An exposed strand beside a charged helix poses a mixed problem in recognition. Backbone groups need partners at the right distance and angle, charged side chains must be compensated for any water they lose, and the nonpolar surface between them has a shape to be matched. The site studied here, on a bacterial DUF4160 domain-containing protein, was of this kind, and the binder was a nanobody of 122 residues. All structures were computed, and every verdict on binding came from a prediction rather than a measurement.

Target sequence: MSPTVFRDGEFRFFFFSREESRPHIHVSHPDGEAKFWLSPTVELARNIGLSSQRIKEAERLVETRQQEIIDAWNNHFCG

Starting nanobody: QVQLVESGGGLVQAGGSLRLSCAASGSISDLNRVGWYRQAPGKQRELVAVIKSSGRTHYADSVEGRSTISSDNAKNTVYLQLSSLKPEDTAVYYCNAKDVRSTPDGRIPEYWGQGTQVTVSS

Here is the predicted structure of the unmutated complex.
């Protein structure tokens, strides 16, 4: 099971794999899933099924915790 | 399909200012983000500034405090104001945008302009 970094409402934010060295985070939701790059800025990388409004909500949550998530990424994959 | 056309580049003396424009062929309100990148000869392309559809902005450390990114949705144009220009700001500046929507396979369409040259002389 992929580790959960945090949850907010119906969103689950988690790390999946390190196949791509660029720090990123996945999000799941009942409507679908997405992926965001974390650096140099939070950037939508993929979206399957999430509406523009859901993406905007998820992006804001990732942006709010951006450094926290980057630190968690480094601890999980580099530490 | 969105086309991006940059303008406003040119030769300027150090300490001067320029405003770069990125005109989009479609509505910029349909774009998730619009950003500016630059590439100097022999260097990798690097992010300069981004404005997201939410209005949030981000600046690279090298231009923070000397640049402002803004949008005019009525004109479908994004601006990058650069001030206190230095010779190291010399580069081709590219406009970049990502769509609000994804393709059926989940990819986010991305658009690039052809670039505008900025040259800063001492």

Residues are numbered sequentially along each chain, not by an antibody scheme. The target's strand residues ran from Glu43 to Ile48, and its helix presented Ser52, Ile55, Lys56, Glu59, Arg60 and Glu63. Each trial made one swap in the incumbent, the best design up to that point.

The first trial was I108F, in the binder's CDR3, where isoleucine had rested against the target's Leu44 and Arg46. In this model, the swap appeared to leave the binder worse at binding. No reliable placement emerged for the variant, so its contacts could not be read. A rigid ring may have been a poor substitute for a branched aliphatic chain. The starting design remained the incumbent.

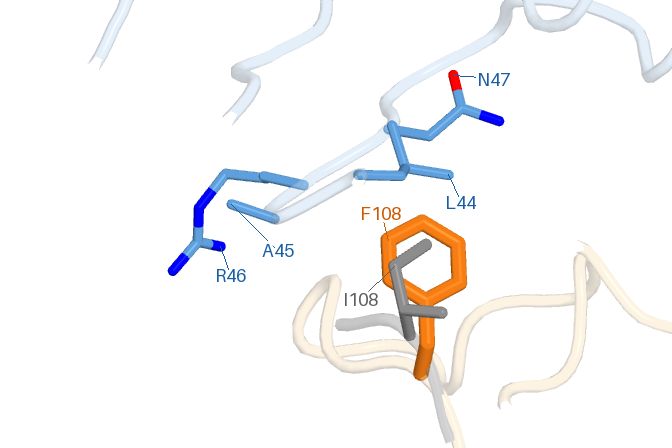
I108F near target residues Leu44, Ala45, Arg46 and Asn47, with the old side chain gray, the new one orange and the target's residues blue. The close-ups each come from a single predicted structure, whose polar contacts are dashed; the discussion ignores those that don't recur across predictions.

R101F replaced a CDR3 arginine that had made no persistent contact with the target. The predicted outcome was a large stabilization of the complex, and the variant became the incumbent. The phenylalanine only grazed the target's Asn47, Leu50 and Ser52, which hardly explained the gain. Elsewhere, binder Asp30 formed a hydrogen bond to target Ser52, binder Asn32 settled against target Leu44, and the backbone of binder Val100 bonded to target Asn47, while some contacts of the binder's His58, Lys98 and Asp105 lapsed. The benefit may therefore have come from a reseating of the loops.

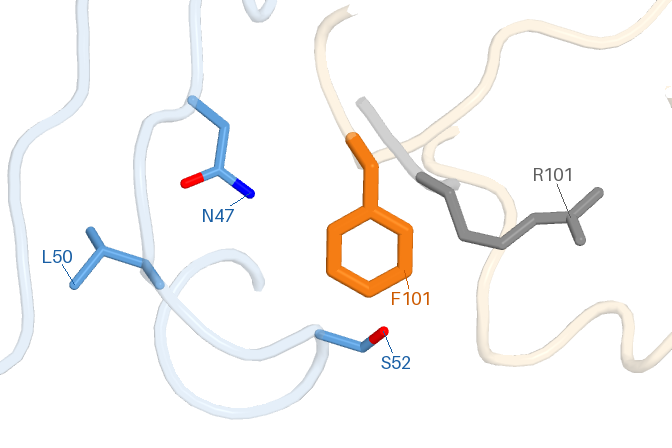
R101F with target residues Asn47, Leu50 and Ser52.

S102Q lengthened the neighboring CDR3 serine, which had been hydrogen-bonded to the backbone of target Asn47. Predicted binding worsened sharply, and the swap was discarded. Glutamine still bonded to that backbone and also lay against Asn47, but binder Asp30 lost target Ser52 and binder Ile108 lost target Ala45. Accommodating the longer side chain probably displaced other parts of the interface.

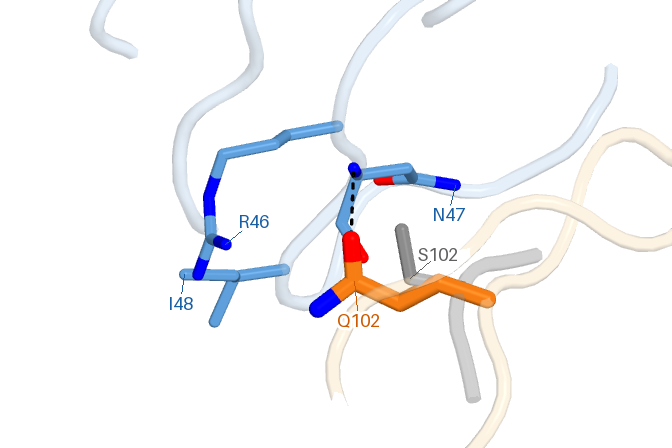
S102Q with target residues Arg46, Asn47 and Ile48.

K98N altered the CDR3 lysine that had formed a salt bridge with target Glu43. Compared with the incumbent, it was predicted to reduce affinity and was not kept. Asparagine scarcely reached Glu43, and binder Arg56 also parted from target Glu63. A short, neutral amide seemed to lack the reach or the charge suited to this acidic spot.

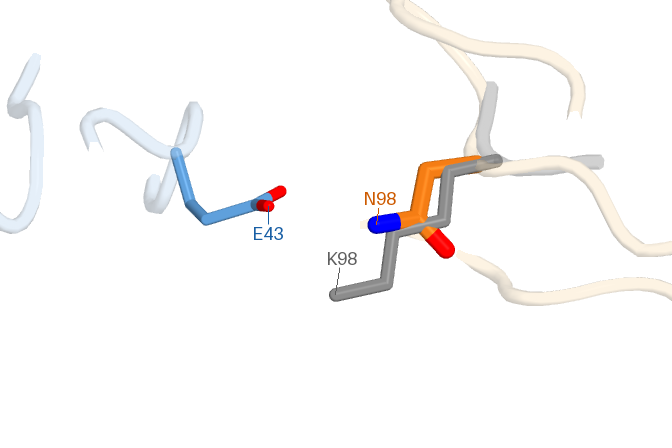
K98N with target residue Glu43.

S102T added a methyl group to the binder serine that bonded to the backbone of target Asn47. The swap seemed to leave predicted affinity much lower, and serine stayed. The model could not settle on a pose, so any explanation was tentative. Threonine retains the hydroxyl, but its branch may have crowded the strand or changed the loop's preferred conformation.

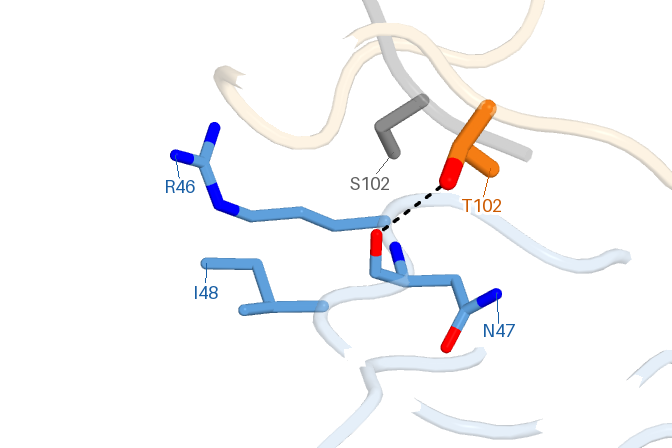
S102T with target residues Arg46, Asn47 and Ile48.

R56T, in CDR2, replaced an arginine that had lain against target Glu63 and formed a salt bridge with it. In the model, the swap left the binder better at binding, and it was carried forward. Threonine hydrogen-bonded to Glu63, while binder Ser54 gained a bond to the same glutamate and packed against target Glu59. The backbone of binder Ser29 also reached target Ser52, though binder Ile108 slipped off target Ala45. The smaller residue plausibly let CDR2 approach the helix more closely, repaying the loss of an ion pair.

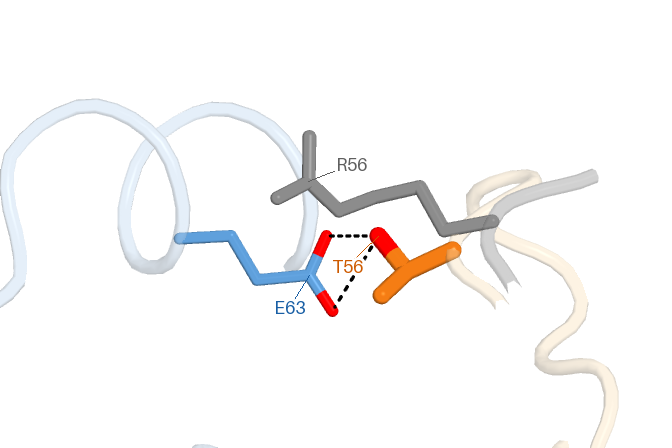
R56T with target residue Glu63.

K52T changed the CDR2 lysine that had bonded to the backbone of target Val42 and paired with target Glu59 and Glu63. The computed outcome was a less stable complex, so lysine was retained. Threonine made only marginal contact with the glutamates, and new packing by the binder's Arg33, His58 and Ile108 did not compensate. Unlike the arginine at binder position 56, this lysine had linked separate parts of the site, a role that probably required its length and charge.

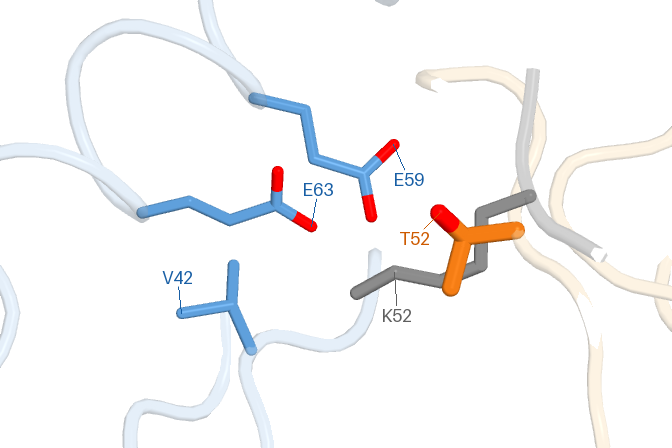
K52T with target residues Val42, Glu59 and Glu63.

S54T added a methyl group to the CDR2 serine that had touched target Glu59 and hydrogen-bonded to target Glu63. Predicted binding improved, and this variant became the incumbent. Threonine kept the hydrogen bond and spread its packing across the target's Glu59, Arg60 and Glu63, although the bond from binder Ser29 disappeared. Charged side chains have nonpolar stems, and the methyl group likely made use of them.

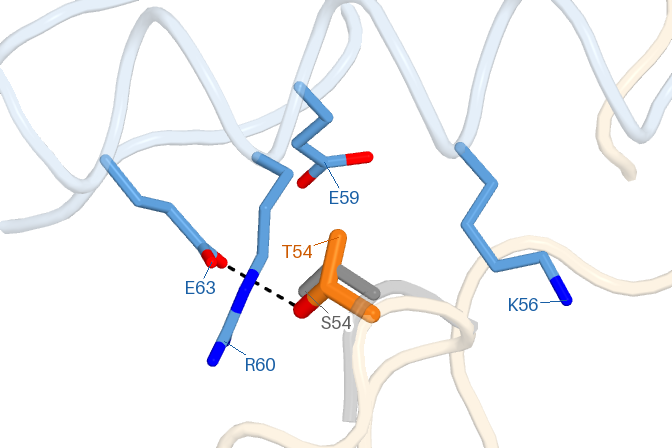
S54T with target residues Lys56, Glu59, Arg60 and Glu63.

N32Y, in CDR1, enlarged an asparagine that had packed against target Leu44 and bonded to target Glu59. It was predicted to reduce affinity greatly and was set aside. Tyrosine itself was well engaged, touching both residues and bonding to Glu59 and the Leu44 backbone, and new contacts appeared elsewhere. However, binder Thr54 lost its packing on target Glu59 and Arg60, and binder Asp30 lost target Ser52. The ring may have wedged the binder away from the helix.

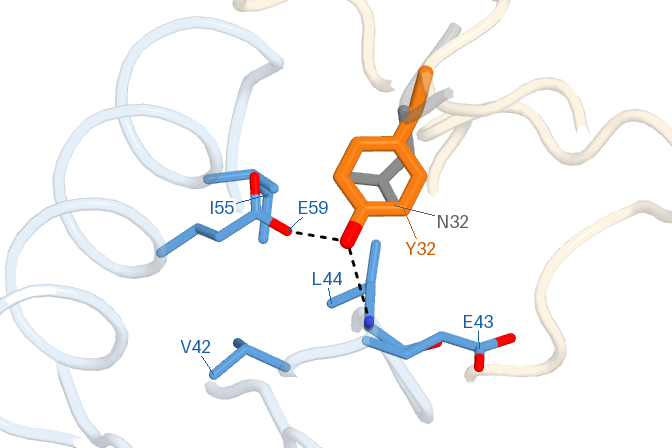
N32Y with target residues Val42, Glu43, Leu44, Ile55 and Glu59.

I108W replaced the CDR3 isoleucine, which by then lay across the target's Leu44, Ala45 and Arg46. Modelled affinity came out much lower, and the incumbent stood. Tryptophan covered the same residues, but the backbone-to-backbone bond between binder Ser102 and target Asn47 was lost, as was the packing of binder Lys52 on target Glu59. Its bulk probably lifted CDR3 from the strand, consistent with the result for phenylalanine.

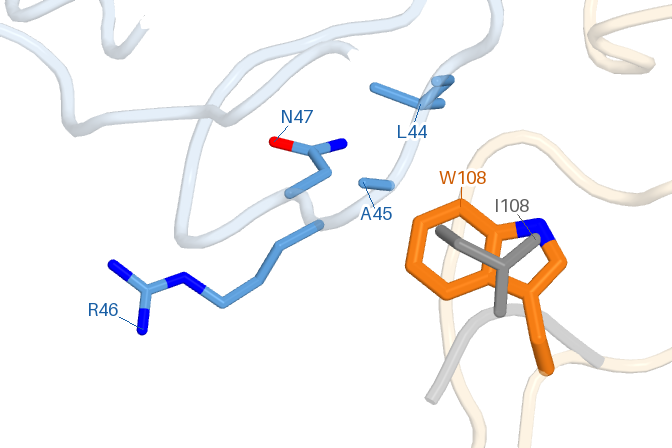
I108W with target residues Leu44, Ala45, Arg46 and Asn47.

G106K gave a side chain to a CDR3 glycine that had only brushed target Ala45 and Arg46. In this model, the swap appeared to weaken binding, and it was dropped. Lysine packed against the target's Arg46 and Ile48, while binder Lys52 lost its packing on target Glu59. Placing a positive charge beside an arginine, or giving up glycine's backbone freedom, may have cost more than the added contact returned.

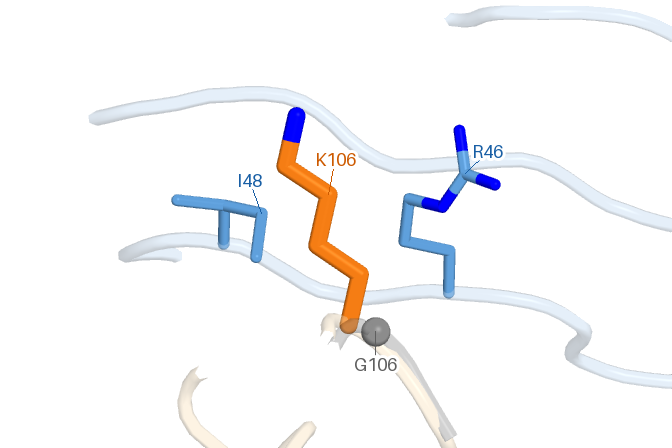
G106K with target residues Arg46 and Ile48.

K98R exchanged the binder lysine paired with target Glu43 for the other long, basic residue. The predicted stability of the complex was essentially unchanged, and the incumbent kept its lysine. Arginine bonded to the backbone of target Leu44 in place of the salt bridge. Taken with K98N, this suggested that a long, positively charged donor mattered more than the particular partner it found.

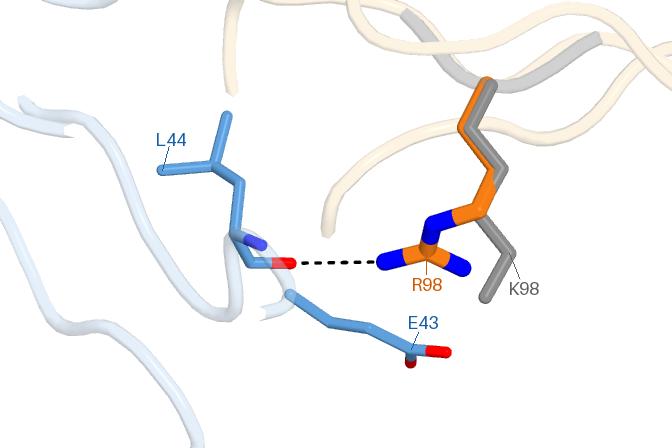
K98R with target residues Glu43 and Leu44.

I108N put a polar residue of similar size in place of the binder isoleucine spanning target Leu44, Ala45 and Arg46. Computed binding worsened, and isoleucine stayed. Asparagine made little contact with that stretch, and binder Lys98 lost its salt bridge to target Glu43. With both aromatic variants also disfavored, the position seemed to need nonpolar surface of moderate bulk.

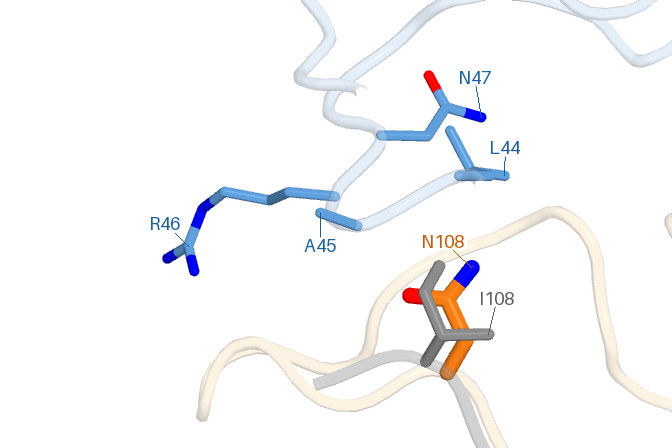
I108N with target residues Leu44, Ala45, Arg46 and Asn47.

K52N replaced the binder lysine that joined the target's Val42 backbone to Glu59 and Glu63. Relative to the incumbent, it was predicted to reduce affinity substantially and was not adopted. Asparagine hydrogen-bonded to both glutamates but did not reach Val42, and the backbone pairing of binder Ser102 with target Asn47 was lost. As with threonine, a short neutral side chain apparently could not stand in for a far-reaching ammonium group.

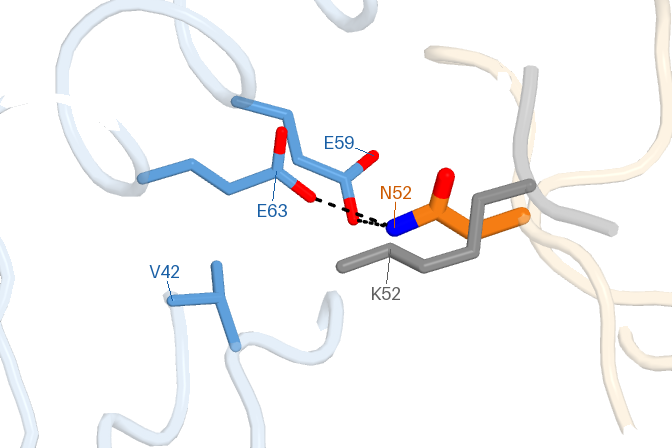
K52N with target residues Val42, Glu59 and Glu63.

S102K changed the binder serine that held target Asn47 through both its backbone and its hydroxyl. The swap seemed to leave predicted affinity far lower, and it too was discarded. Lysine abandoned Asn47 to touch target Gly49 and bond to its backbone, while the binder's Asp105, Gly106 and Ile108 made new contacts along the strand. CDR3 appeared to have shifted. Every replacement tried here was larger than serine, which pointed to a tight limit on space.

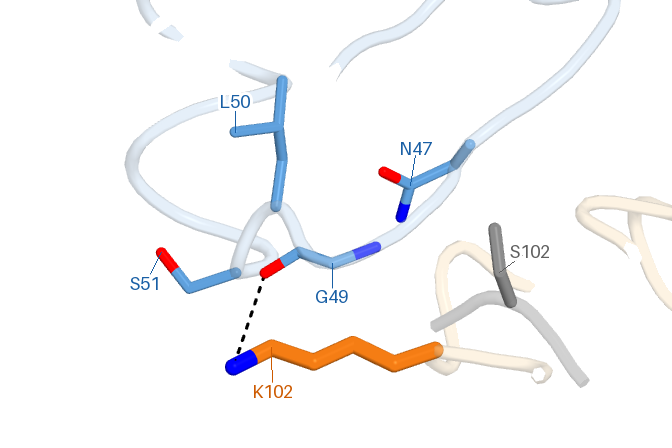
S102K with target residues Asn47, Gly49, Leu50 and Ser51, the old binder laid onto the new pose.

T54G removed the CDR2 side chain that had packed against target Glu59, Arg60 and Glu63 and bonded to Glu63. The modelled binder was worse at binding, so threonine was kept. Glycine retained only a glancing contact with target Lys56. The result mirrored S54T and supported the inference that both the hydroxyl and the packing were useful.

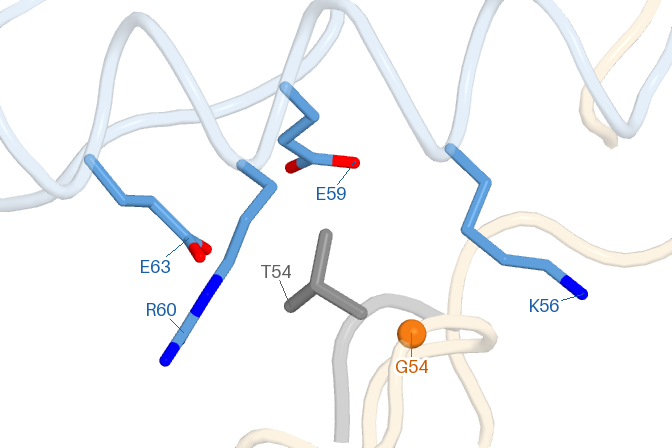
T54G with target residues Lys56, Glu59, Arg60 and Glu63.

D30Y replaced the CDR1 aspartate that had hydrogen-bonded to target Ser52. The predicted outcome was a destabilized complex, and the incumbent was unchanged. Tyrosine leaned on Ser52 without bonding to it, and binder Lys52 lost its packing on target Glu59. A compact acceptor probably suited the serine's hydroxyl better than a ring did.

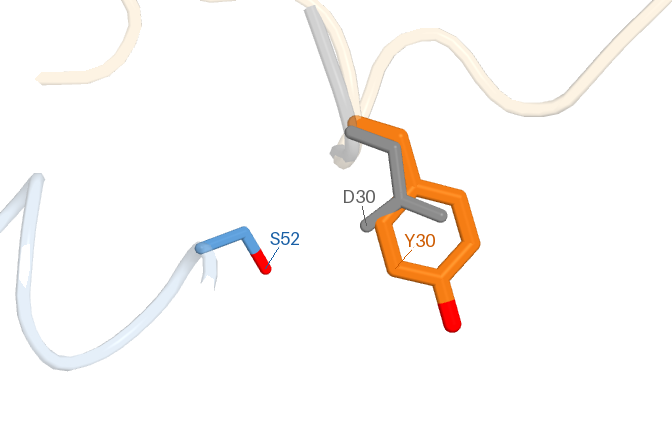
D30Y with target residue Ser52.

The best design overall was R101F/R56T/S54T, which had a confidently modelled interface and was predicted to bind far better than the start.

Final nanobody: QVQLVESGGGLVQAGGSLRLSCAASGSISDLNRVGWYRQAPGKQRELVAVIKSTGTTHYADSVEGRSTISSDNAKNTVYLQLSSLKPEDTAVYYCNAKDVFSTPDGRIPEYWGQGTQVTVSS

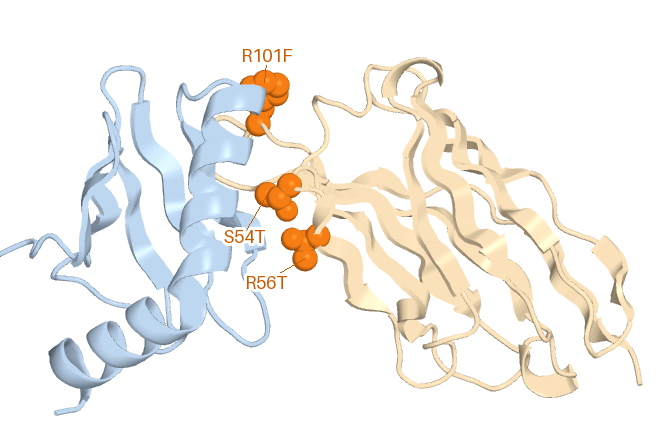
The whole final complex, with the target pale blue, the binder pale orange and the side chains that differ from the start as orange spheres.

Along the target's strand, the predictions favored a close fit by CDR3: serine at binder position 102 and the Val100 backbone bonding to target Asn47, isoleucine at 108 over target Leu44 to Arg46, and glycine at 106. Target Glu43 was met by binder Arg33, which was never varied, and by a long basic residue at 98. Phenylalanine was strongly preferred to arginine at binder position 101, apparently for indirect reasons.

On the helix side, they favored lysine at binder position 52 to link the target's Val42, Glu59 and Glu63, with threonines at 54 and 56 offering hydroxyls to Glu63. Compact polar residues suited CDR1, with binder Asp30 at target Ser52 and binder Asn32 between target Leu44 and Glu59. The changes to avoid were aromatic rings at binder positions 30, 32 and 108, a polar amide at 108, lysine at 106, enlargement at 102, glycine at 54, and short neutral residues at 52 or 98. In these models, extra contact at one position was seldom worth disturbing the fit of the others.